Student: What surface of the target does this binder cover?

Tutor: The target is an MGMT family protein from Propioniciclava. The binder's two helices lie across an acidic and polar loop region, a nearby tryptophan, and a helical stretch where proline and phenylalanine sit among charged residues. All structures and binding outcomes here are computed, and none has been measured.

Student: The target sequence is MPPEHADAIARVLLAVSVIPAGRVATYGDIGRVAGVGPRQVGAVLRDHDEREQGASVPWWRVLSASGTSPVLDAARPFWDAEGITVDASGRGCRLRAYRADPHQLAADYAAALTAGAAGPDGRGVTLS

The starting binder, an 82-residue minibinder, is MSREELRRLQRELEFEFNRPFGKLYKTVYKFFKKLIEKYAKTEEEKERGKEAQYKFMKNMVKEFQEFMEEFREFMEELARLL

The predicted pose of the binder on its target:
């Protein structure tokens, strides 16, 4: 049985939750870790924010492939606190400077999944 | 209590702290946005309102991150006792 029987929403939220402070990931990076497409990652984060659960994960650390954020005004206070500098475009940051290592992200996700971590929505996903 | 049990507890508590803070942040952000939309009449007033909102919310985030760091230090001290 594939381990992705946990719903896609829970997988995306868990993947986002393991992005380290001061680092960012693209929608594609999260999609590869969570086993979904980048459009679905975007949809999950938008729907989660609208249902007030999006604020429980570090949504400000997820950017487009070009390093831009459509919600930069809301993200900036977190970026300042975490040391992420807005780039010259004024719409995002330099991914080369801040992008989390994709291999480490996948490892952290797998570790969190195995530990039965209380995900952002409170579901355990550990099965023996 | 084992070290692994303590680390699991720490992760659970950090999630439980992040959730209400995220909700508070969203509420405050929306509140300021509504105030600016309702009362700012000029572009200068809009810019001043956005700057005030940013400064306030930056401090909110900073204070919460300091709280979380103090919590992590506390949990590390507990782990050293085990």
């Amino acid at each position: 049985m594939p381990p992705e029987h946990a719903d896609a929403i829970a997988r995306v939220l868990l993947a986002v939750s393991v992005i380290p402070a001061g680092r960012v990931a693209t929608y594609g990076d999260i999609g590869r870790v969570a086993g979904v497409g980048p459009r679905q990652v975007g949809a999950v984060l938008r729907d989660h924010d609208e249902r007030e659960q999006g604020a429980s994960v570090p949504w400000w650390r997820v950017l487009s492939a070009s390093g831009t954020s459509p919600v930069l005004d809301a993200a900036r206070p977190f970026w300042d606190a975490e040391g992420i500098t807005v780039d010259a475009s004024g719409r995002g940051c330099r991914l080369r400077a801040y992008r989390a290592d994709p291999h480490q992200l996948a490892a952290d996700y797998a570790a969190a999944l195995t530990a039965g971590a209380a995900g952002p929505d409170g579901r355990g996903v550990t099965l023996s | 209590m084992s070290r692994e049990e303590l680390r699991r507890l720490q992760r659970e508590l950090e999630f439980e702290f992040n959730r209400p803070f995220g909700k508070l942040y969203k509420t405050v952000y929306k509140f300021f946005k509504k105030l600016i939309e309702k009362y700012a009449k000029t572009e200068e007033e809009k810019e001043r309102g956005k700057e005030a909102q940013y400064k306030f919310m930056k401090n909110m985030v900073k204070e919460f991150q300091e709280f979380m760091e103090e919590f992590r230090e506390f949990m590390e001290e507990l782990a050293r006792l085990l």

The first round is K23I/Q65M. Binder Lys23 forms a salt bridge with target Glu52, while Gln65, on the second helix, grazes target Ala81. Is this variant predicted to be the better binder?

Tutor: No, it is predicted to be comparable, so the starting design stays the running best. Ile23 rests against Glu52 without the charge pairing, and Met65 settles onto Ala81. Either the salt bridge matters little or the added packing offsets its loss.

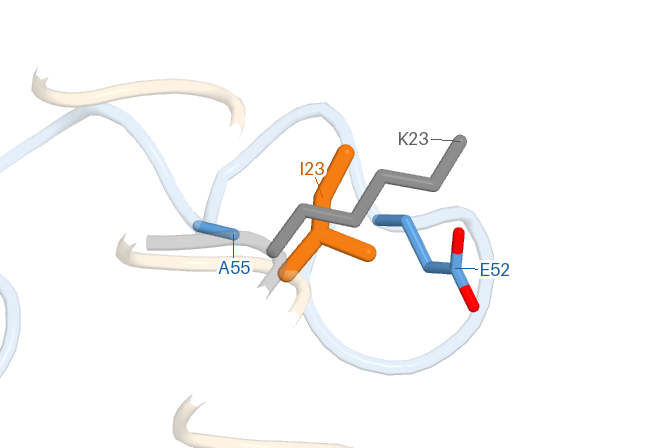
K23I beside target Glu52 and Ala55, with the old side chain gray, the new one orange and target residues blue. Only one of the repeated predictions is pictured each time, with dashes for its possible hydrogen bonds; the description keeps to bonds found in a majority of the models.

Student: Next is N18D/Y25H. Binder Asn18 brushes target Ala55 and Ser56. Tyr25 lies against target Trp59, Pro77 and Phe78 and hydrogen-bonds to the Ala74 backbone. How would you characterise the impact on the bound state?

Tutor: It is predicted to be greatly destabilised, with no reliable pose. Histidine is shorter and more polar than tyrosine, so it probably cannot both cover that hydrophobic patch and reach the backbone. Asp18 may contribute too.

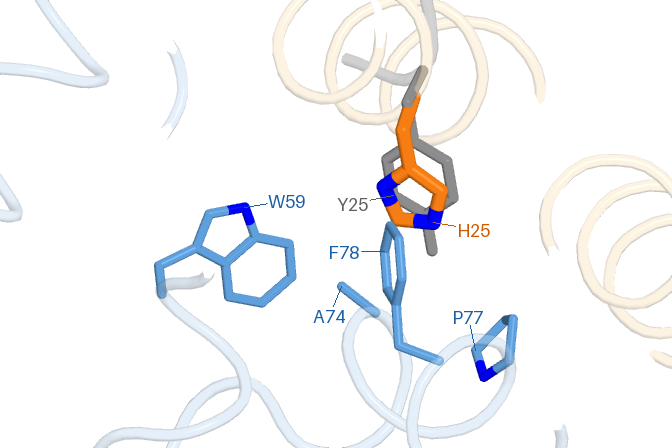
Y25H with target Trp59, Ala74, Pro77 and Phe78.

Student: Would you expect N18F/R19K/Y29F to help engagement? Besides Asn18's light contacts, binder Arg19 leans on target Ser56, and Tyr29 on target Ala74.

Tutor: Yes, it should help, and all three changes enter the new running best. The pose shifts, with Phe18 spreading over target Ala55, Ser56, Val57 and Trp60. Lys19 only skims Ser56, and Phe29 meets Asp73 as well as Ala74. Burying the Phe18 ring is a plausible source of the gain, though no change is isolated.

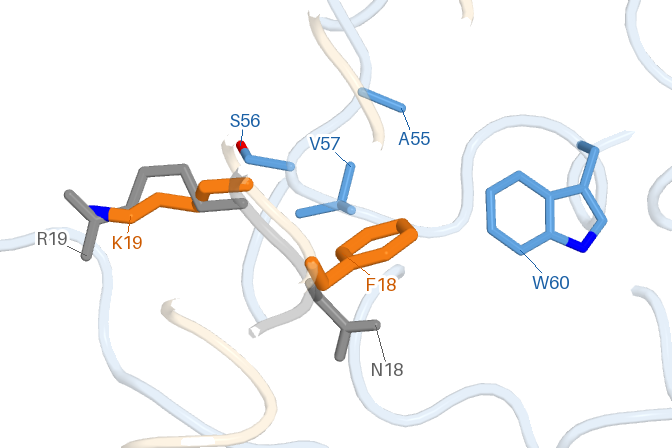
N18F and R19K with target Ala55, Ser56, Val57 and Trp60.

Student: Binder Arg11 just reaches target Gly122, and Gln65 still grazes Ala81. Does R11N/Q65I improve predicted binding?

Tutor: No, it makes it far worse. Asn11 has no lasting contact, and Ile65 grazes Ala81 much as glutamine does. Such faint contacts don't explain so large a drop.

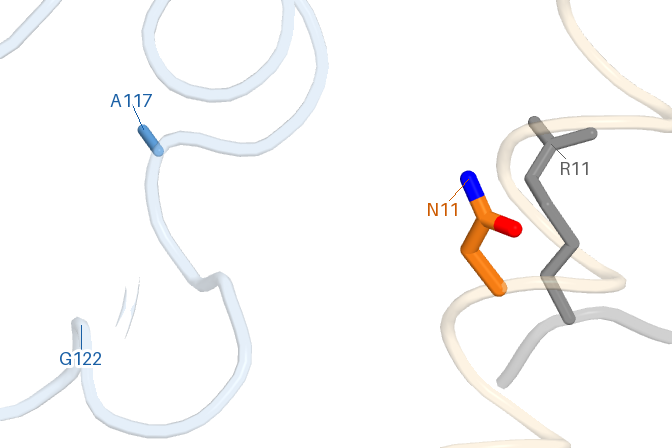
R11N with target Ala117 and Gly122.

Student: What consequence does F18H/Y25H have? Binder Phe18 covers the patch around target Trp60, while Tyr25 touches Pro77, Phe78 and the Ala74 backbone.

Tutor: Predicted binding becomes far weaker, and the binder cannot be placed with confidence. Both rings become smaller and more polar, which probably suits these nonpolar surfaces poorly. His25 also features in the earlier lost pose, so His18 need not be responsible.

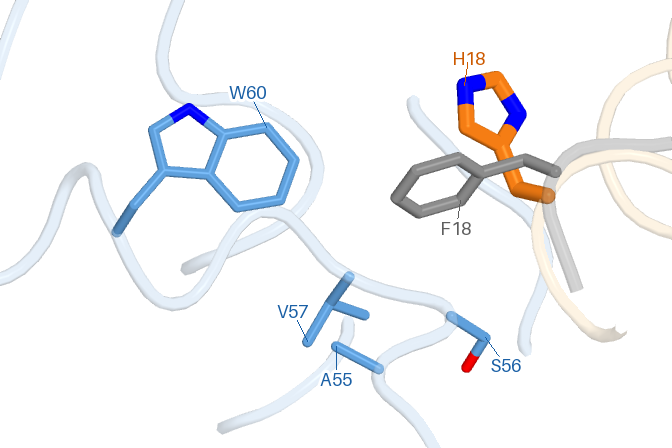
F18H with target Ala55, Ser56, Val57 and Trp60.

Student: Binder Phe15 now rests on target Ser56, and Tyr25 is as before. Is F15W/Y25M expected to retain less affinity than the running best?

Tutor: Yes, far less, and no dependable pose emerges. Methionine is hydrophobic but lacks tyrosine's ring and hydroxyl, so hydrophobicity alone may be insufficient at position 25. The bulkier Trp15 could also interfere.

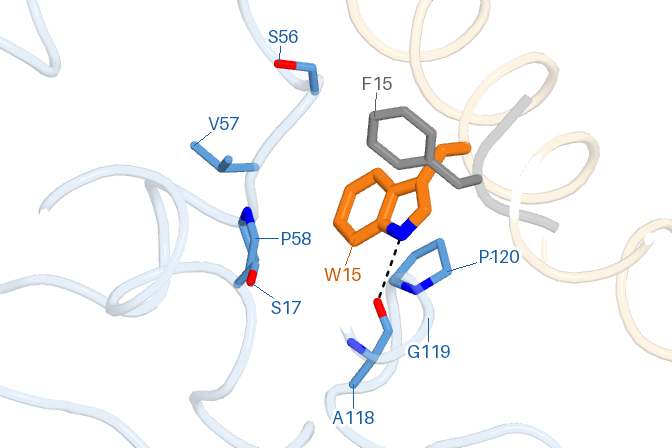
F15W with target residues including Ser56, Val57, Pro58 and Pro120.

Student: In R11L/F18P, the old binder residues are Arg11, near target Gly122, and Phe18, on Ala55, Ser56, Val57 and Trp60. Is this predicted to be the better binder?

Tutor: No, it is predicted to be worse. Leu11 makes no stable contact, and Pro18 merely brushes Ala55. Binder Lys26 also trades its packing against target Asp49 for Trp59. Proline probably costs both the ring's coverage and some helix regularity.

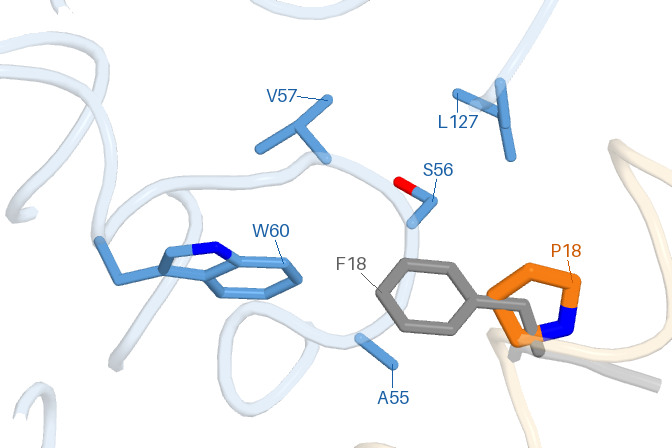
F18P with target Ala55, Ser56, Val57, Trp60 and Leu127.

Student: How does F18L/K23I affect the bound state? Binder Phe18 occupies the same patch, while Lys23 now only skims target Glu52, Gln53 and Gly54.

Tutor: The modelled complex is destabilised. Ile23 keeps those light contacts, but Leu18 does no more than graze Ser56, and binder Lys26 stops packing against Asp49. Since K23I appears in an earlier neutral round, the likelier cause is Leu18, which is nonpolar and comfortable in helices but apparently too small here.

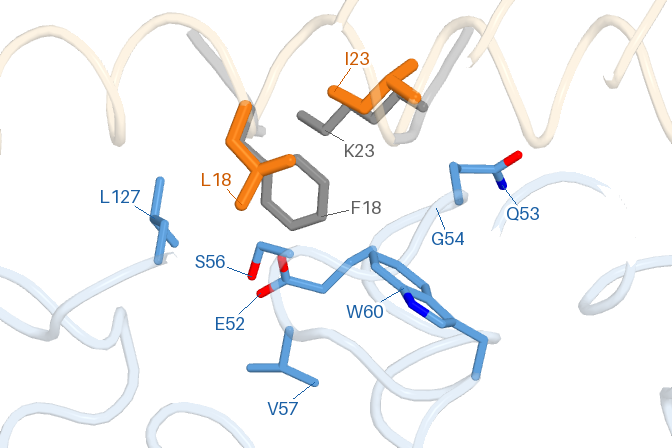
F18L and K23I with target residues including Glu52, Gly54, Ser56 and Trp60.

Student: Binder Glu14 has no regular partner. Tyr54, on the second helix, lies along target Arg76, Pro77 and Asp80, hydrogen-bonding to Asp80. Would you expect E14D/Y54L to help?

Tutor: No, it should greatly hinder engagement. The pose moves, and Leu54 keeps Arg76 and Pro77 but loses Asp80. That suggests tyrosine's reach and hydroxyl matter. Asp14 stays out of contact, although aspartate could weaken its helix.

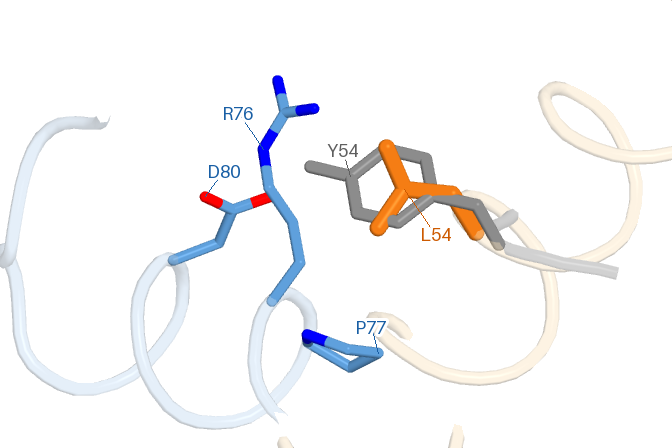
Y54L with target Arg76, Pro77 and Asp80.

Student: Does Y25K/K26R/F29Y improve predicted binding? Binder Tyr25 sits on target Pro77 and Phe78, bonded to the Ala74 backbone. Lys26 forms a salt bridge with Asp49 and touches Gln53 and Gly54, and Phe29 covers Asp73 and Ala74.

Tutor: No, it makes it far worse, leaving no trustworthy pose. Arg26 preserves the charge and Tyr29 restores the starting residue, so I suspect Lys25 most. It puts a charge where an aromatic ring meets nonpolar side chains.

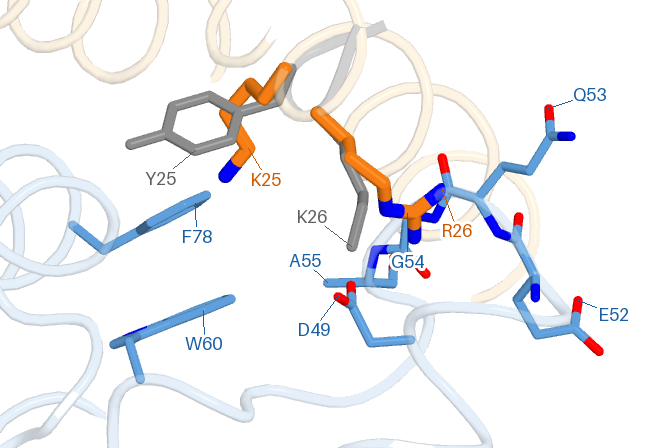
K26R and Y25K, laid onto the earlier design's pose, with target residues including Asp49, Trp60 and Phe78.

Student: Binder Phe21 sits against target Phe78, while Lys50 has no consistent contact. What consequence does F21I/K50Q have?

Tutor: Binding is predicted to become far weaker, with the binder's placement uncertain. Branched isoleucine probably cannot reproduce the contact between the aromatic rings, though an effect of Gln50 cannot be excluded.

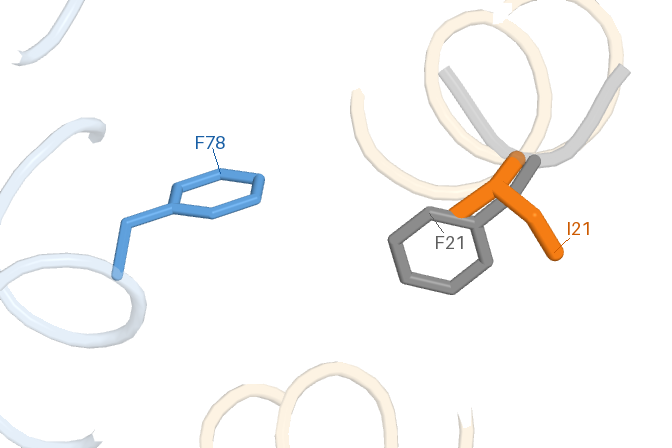
F21I with target Phe78.

Student: Binder Gly22 lightly touches target Gln53, Gly54 and Ala55, and Tyr54 holds Arg76, Pro77 and Asp80. Is G22P/Y54R predicted to retain less affinity?

Tutor: Yes, less. In a shifted pose, Pro22 meets target Ser56, Val57 and Trp60, and binder Lys23 gains a backbone hydrogen bond with Ala55. Binder Phe18 exchanges Ser56 for Pro58. However, Arg54 finds no stable partner, and binder Met57 leaves Pro77. The second helix's losses seem to outweigh the gains along the loop.

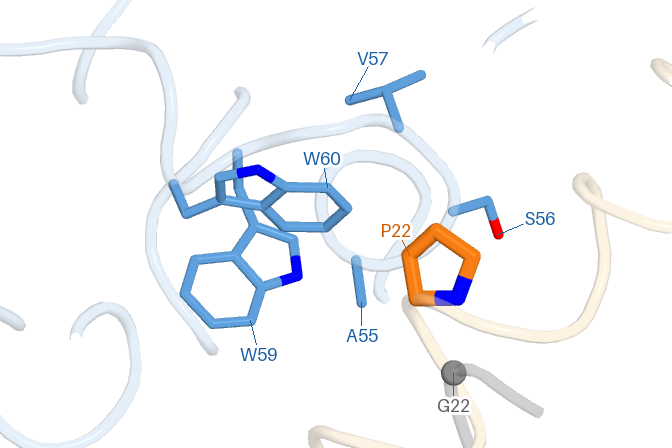
G22P with target Ala55, Ser56, Val57, Trp59 and Trp60.

Student: G22N/E63A replaces that same lightly touching Gly22, along with binder Glu63, which has no settled contact. Is it predicted to be the better binder?

Tutor: Yes, it is predicted to be better, and both changes carry forward as the running best. Asn22 hydrogen-bonds to target Trp59, and the pose adjusts so that binder Tyr25 and Lys26 also lie against that tryptophan. A small polar side chain seems to use space that glycine leaves empty. Ala63 makes no lasting contact but might help by stabilising its helix.

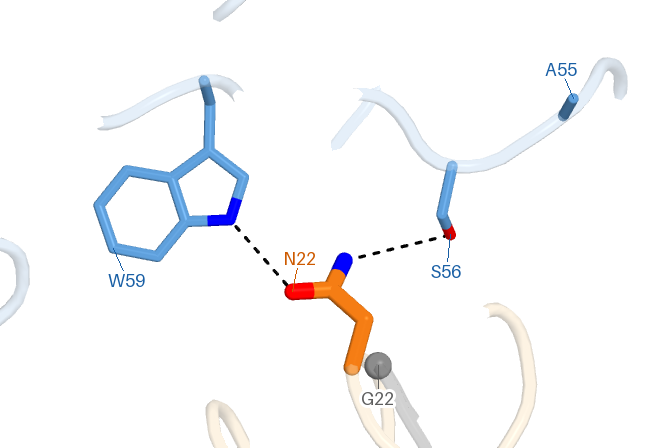
G22N with target Ala55, Ser56 and Trp59.

Student: What is the impact of E5D/K23Q/Y54S on the bound state? Binder Glu5 has no fixed partner, Lys23 grazes target Glu52, and Tyr54 touches Arg76 and Pro77 while bonding to Asp80.

Tutor: It is predicted to be greatly destabilised, and the pose changes. Gln23 hydrogen-bonds to the Glu52 backbone, but neither Asp5 nor Ser54 keeps hold of the target. Serine has a hydroxyl, yet is probably too short to reach Asp80 or cover Pro77.

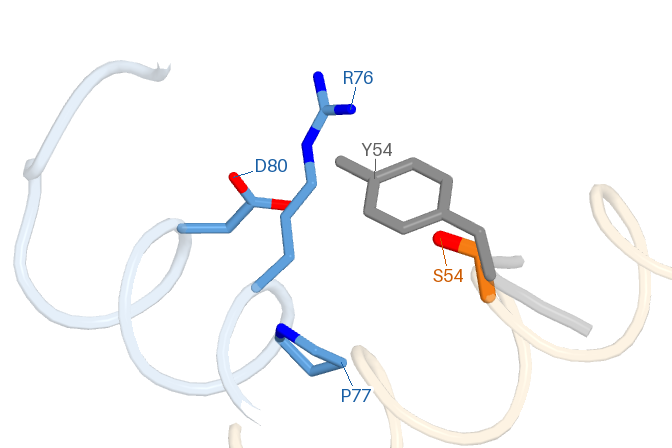
Y54S with target Arg76, Pro77 and Asp80.

Student: Binder Lys26 lies against target Asp49 and Trp59, forming a salt bridge with the former, and Lys50 now brushes Asp73. Would you expect K26P/K50M to help?

Tutor: No, it should hinder engagement severely, and no convincing pose remains. Proline removes the charge and may kink the helix right beside Tyr25. Those effects cannot be separated from each other or from Met50.

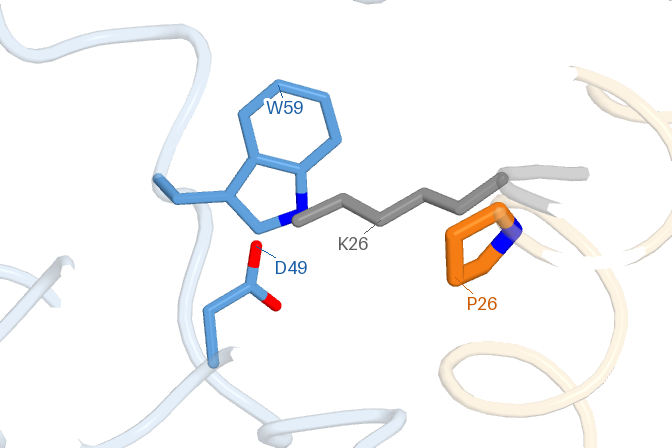
K26P with target Asp49 and Trp59.

Student: Does R8Q/K19D/K30R improve predicted binding? Binder Arg8 skims target Asp121, Lys19 rests on Ser56, and Lys30 forms a salt bridge with Asp49.

Tutor: No, it's roughly neutral, so the running best stands. Asp19 stays against Ser56 and hydrogen-bonds to both its side chain and backbone, while Gln8 and Arg30 have no persistent contacts. The new bonds may simply offset the lost salt bridge.

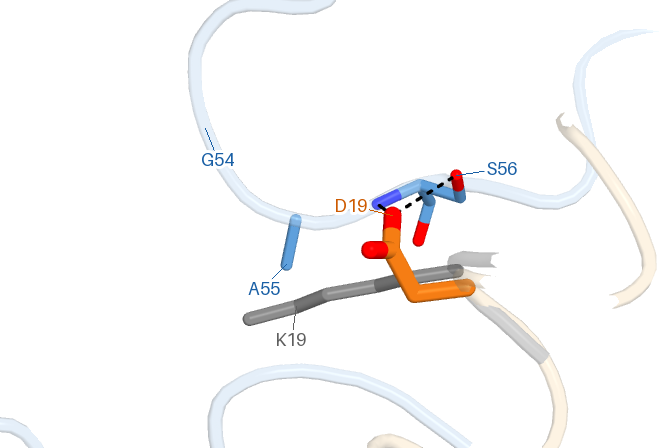
K19D with target Gly54, Ala55 and Ser56.

Student: Neither binder Leu9 nor Val28 stays in touch with the target. What consequence does L9V/V28T have?

Tutor: Essentially none is predicted. Val9 and Thr28 also remain off the interface, which probably explains the tolerance.

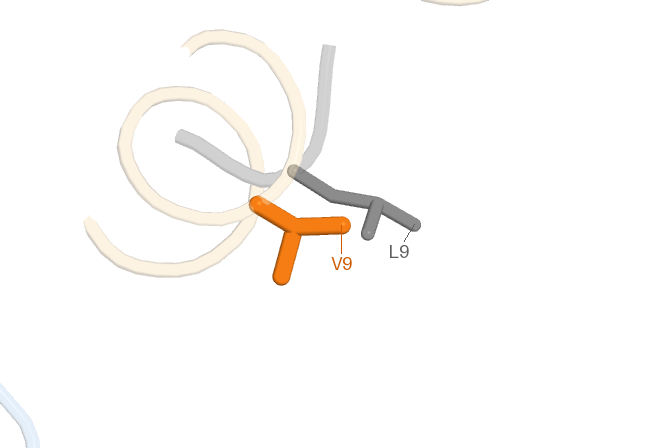
L9V, with no target residue close enough to draw.

Student: Is V28T/E66A expected to retain less affinity than the running best? Binder Glu66, like Val28, has no regular target contact.

Tutor: No, about the same, and neither change is kept. The pose shifts, but Thr28 and Ala66 still form no lasting contacts, so they seem to add little.

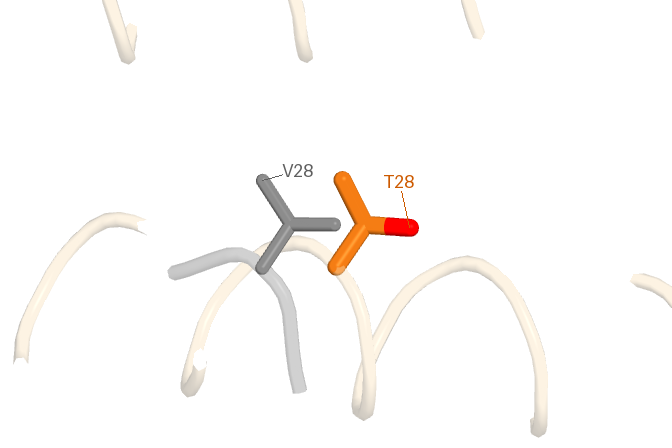
V28T, with no target residue near enough to show.

Student: Which design is best overall?

Tutor: The one carrying N18F/R19K/G22N/Y29F/E63A. It is predicted to bind far better than the start, with a confidently modelled interface. Its sequence is MSREELRRLQRELEFEFFKPFNKLYKTVFKFFKKLIEKYAKTEEEKERGKEAQYKFMKNMVKAFQEFMEEFREFMEELARLL

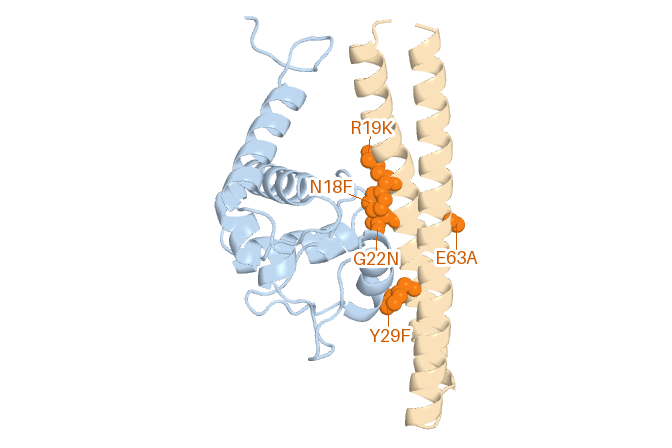
The whole final complex, with the target pale blue, the binder pale orange and side chains that differ from the start as orange spheres.

Student: So what does this target want from a binder?

Tutor: The predictions favor aromatic side chains at the centre. Binder Tyr25 covers target Trp59, Pro77 and Phe78 while bonding to the Ala74 backbone. Phe18 lies on Ser56 and Trp60, Phe21 on Phe78, and Phe29 on Asp73 and Ala74. On the second helix, Tyr54 spans Arg76 and Pro77 to bond with Asp80, while nonpolar Met57 and Val61 also pack around Pro77.

Around that core, they favor a small hydrogen-bonding residue, Asn22, for target Trp59. Binder Lys26 and Lys30 supply positive charge for target Asp49, and Glu12 pairs with target Arg123. Binder positions 9, 19, 23, 28 and 66 appear more forgiving.

The predictions argue against smaller or non-aromatic residues at binder positions 18, 21, 25 and 54, against histidine at 25, and against proline in the contacting stretch of the first helix. Because every round combines changes, these preferences remain inferences, best supported at 18, 25 and 54, where several replacements point the same way.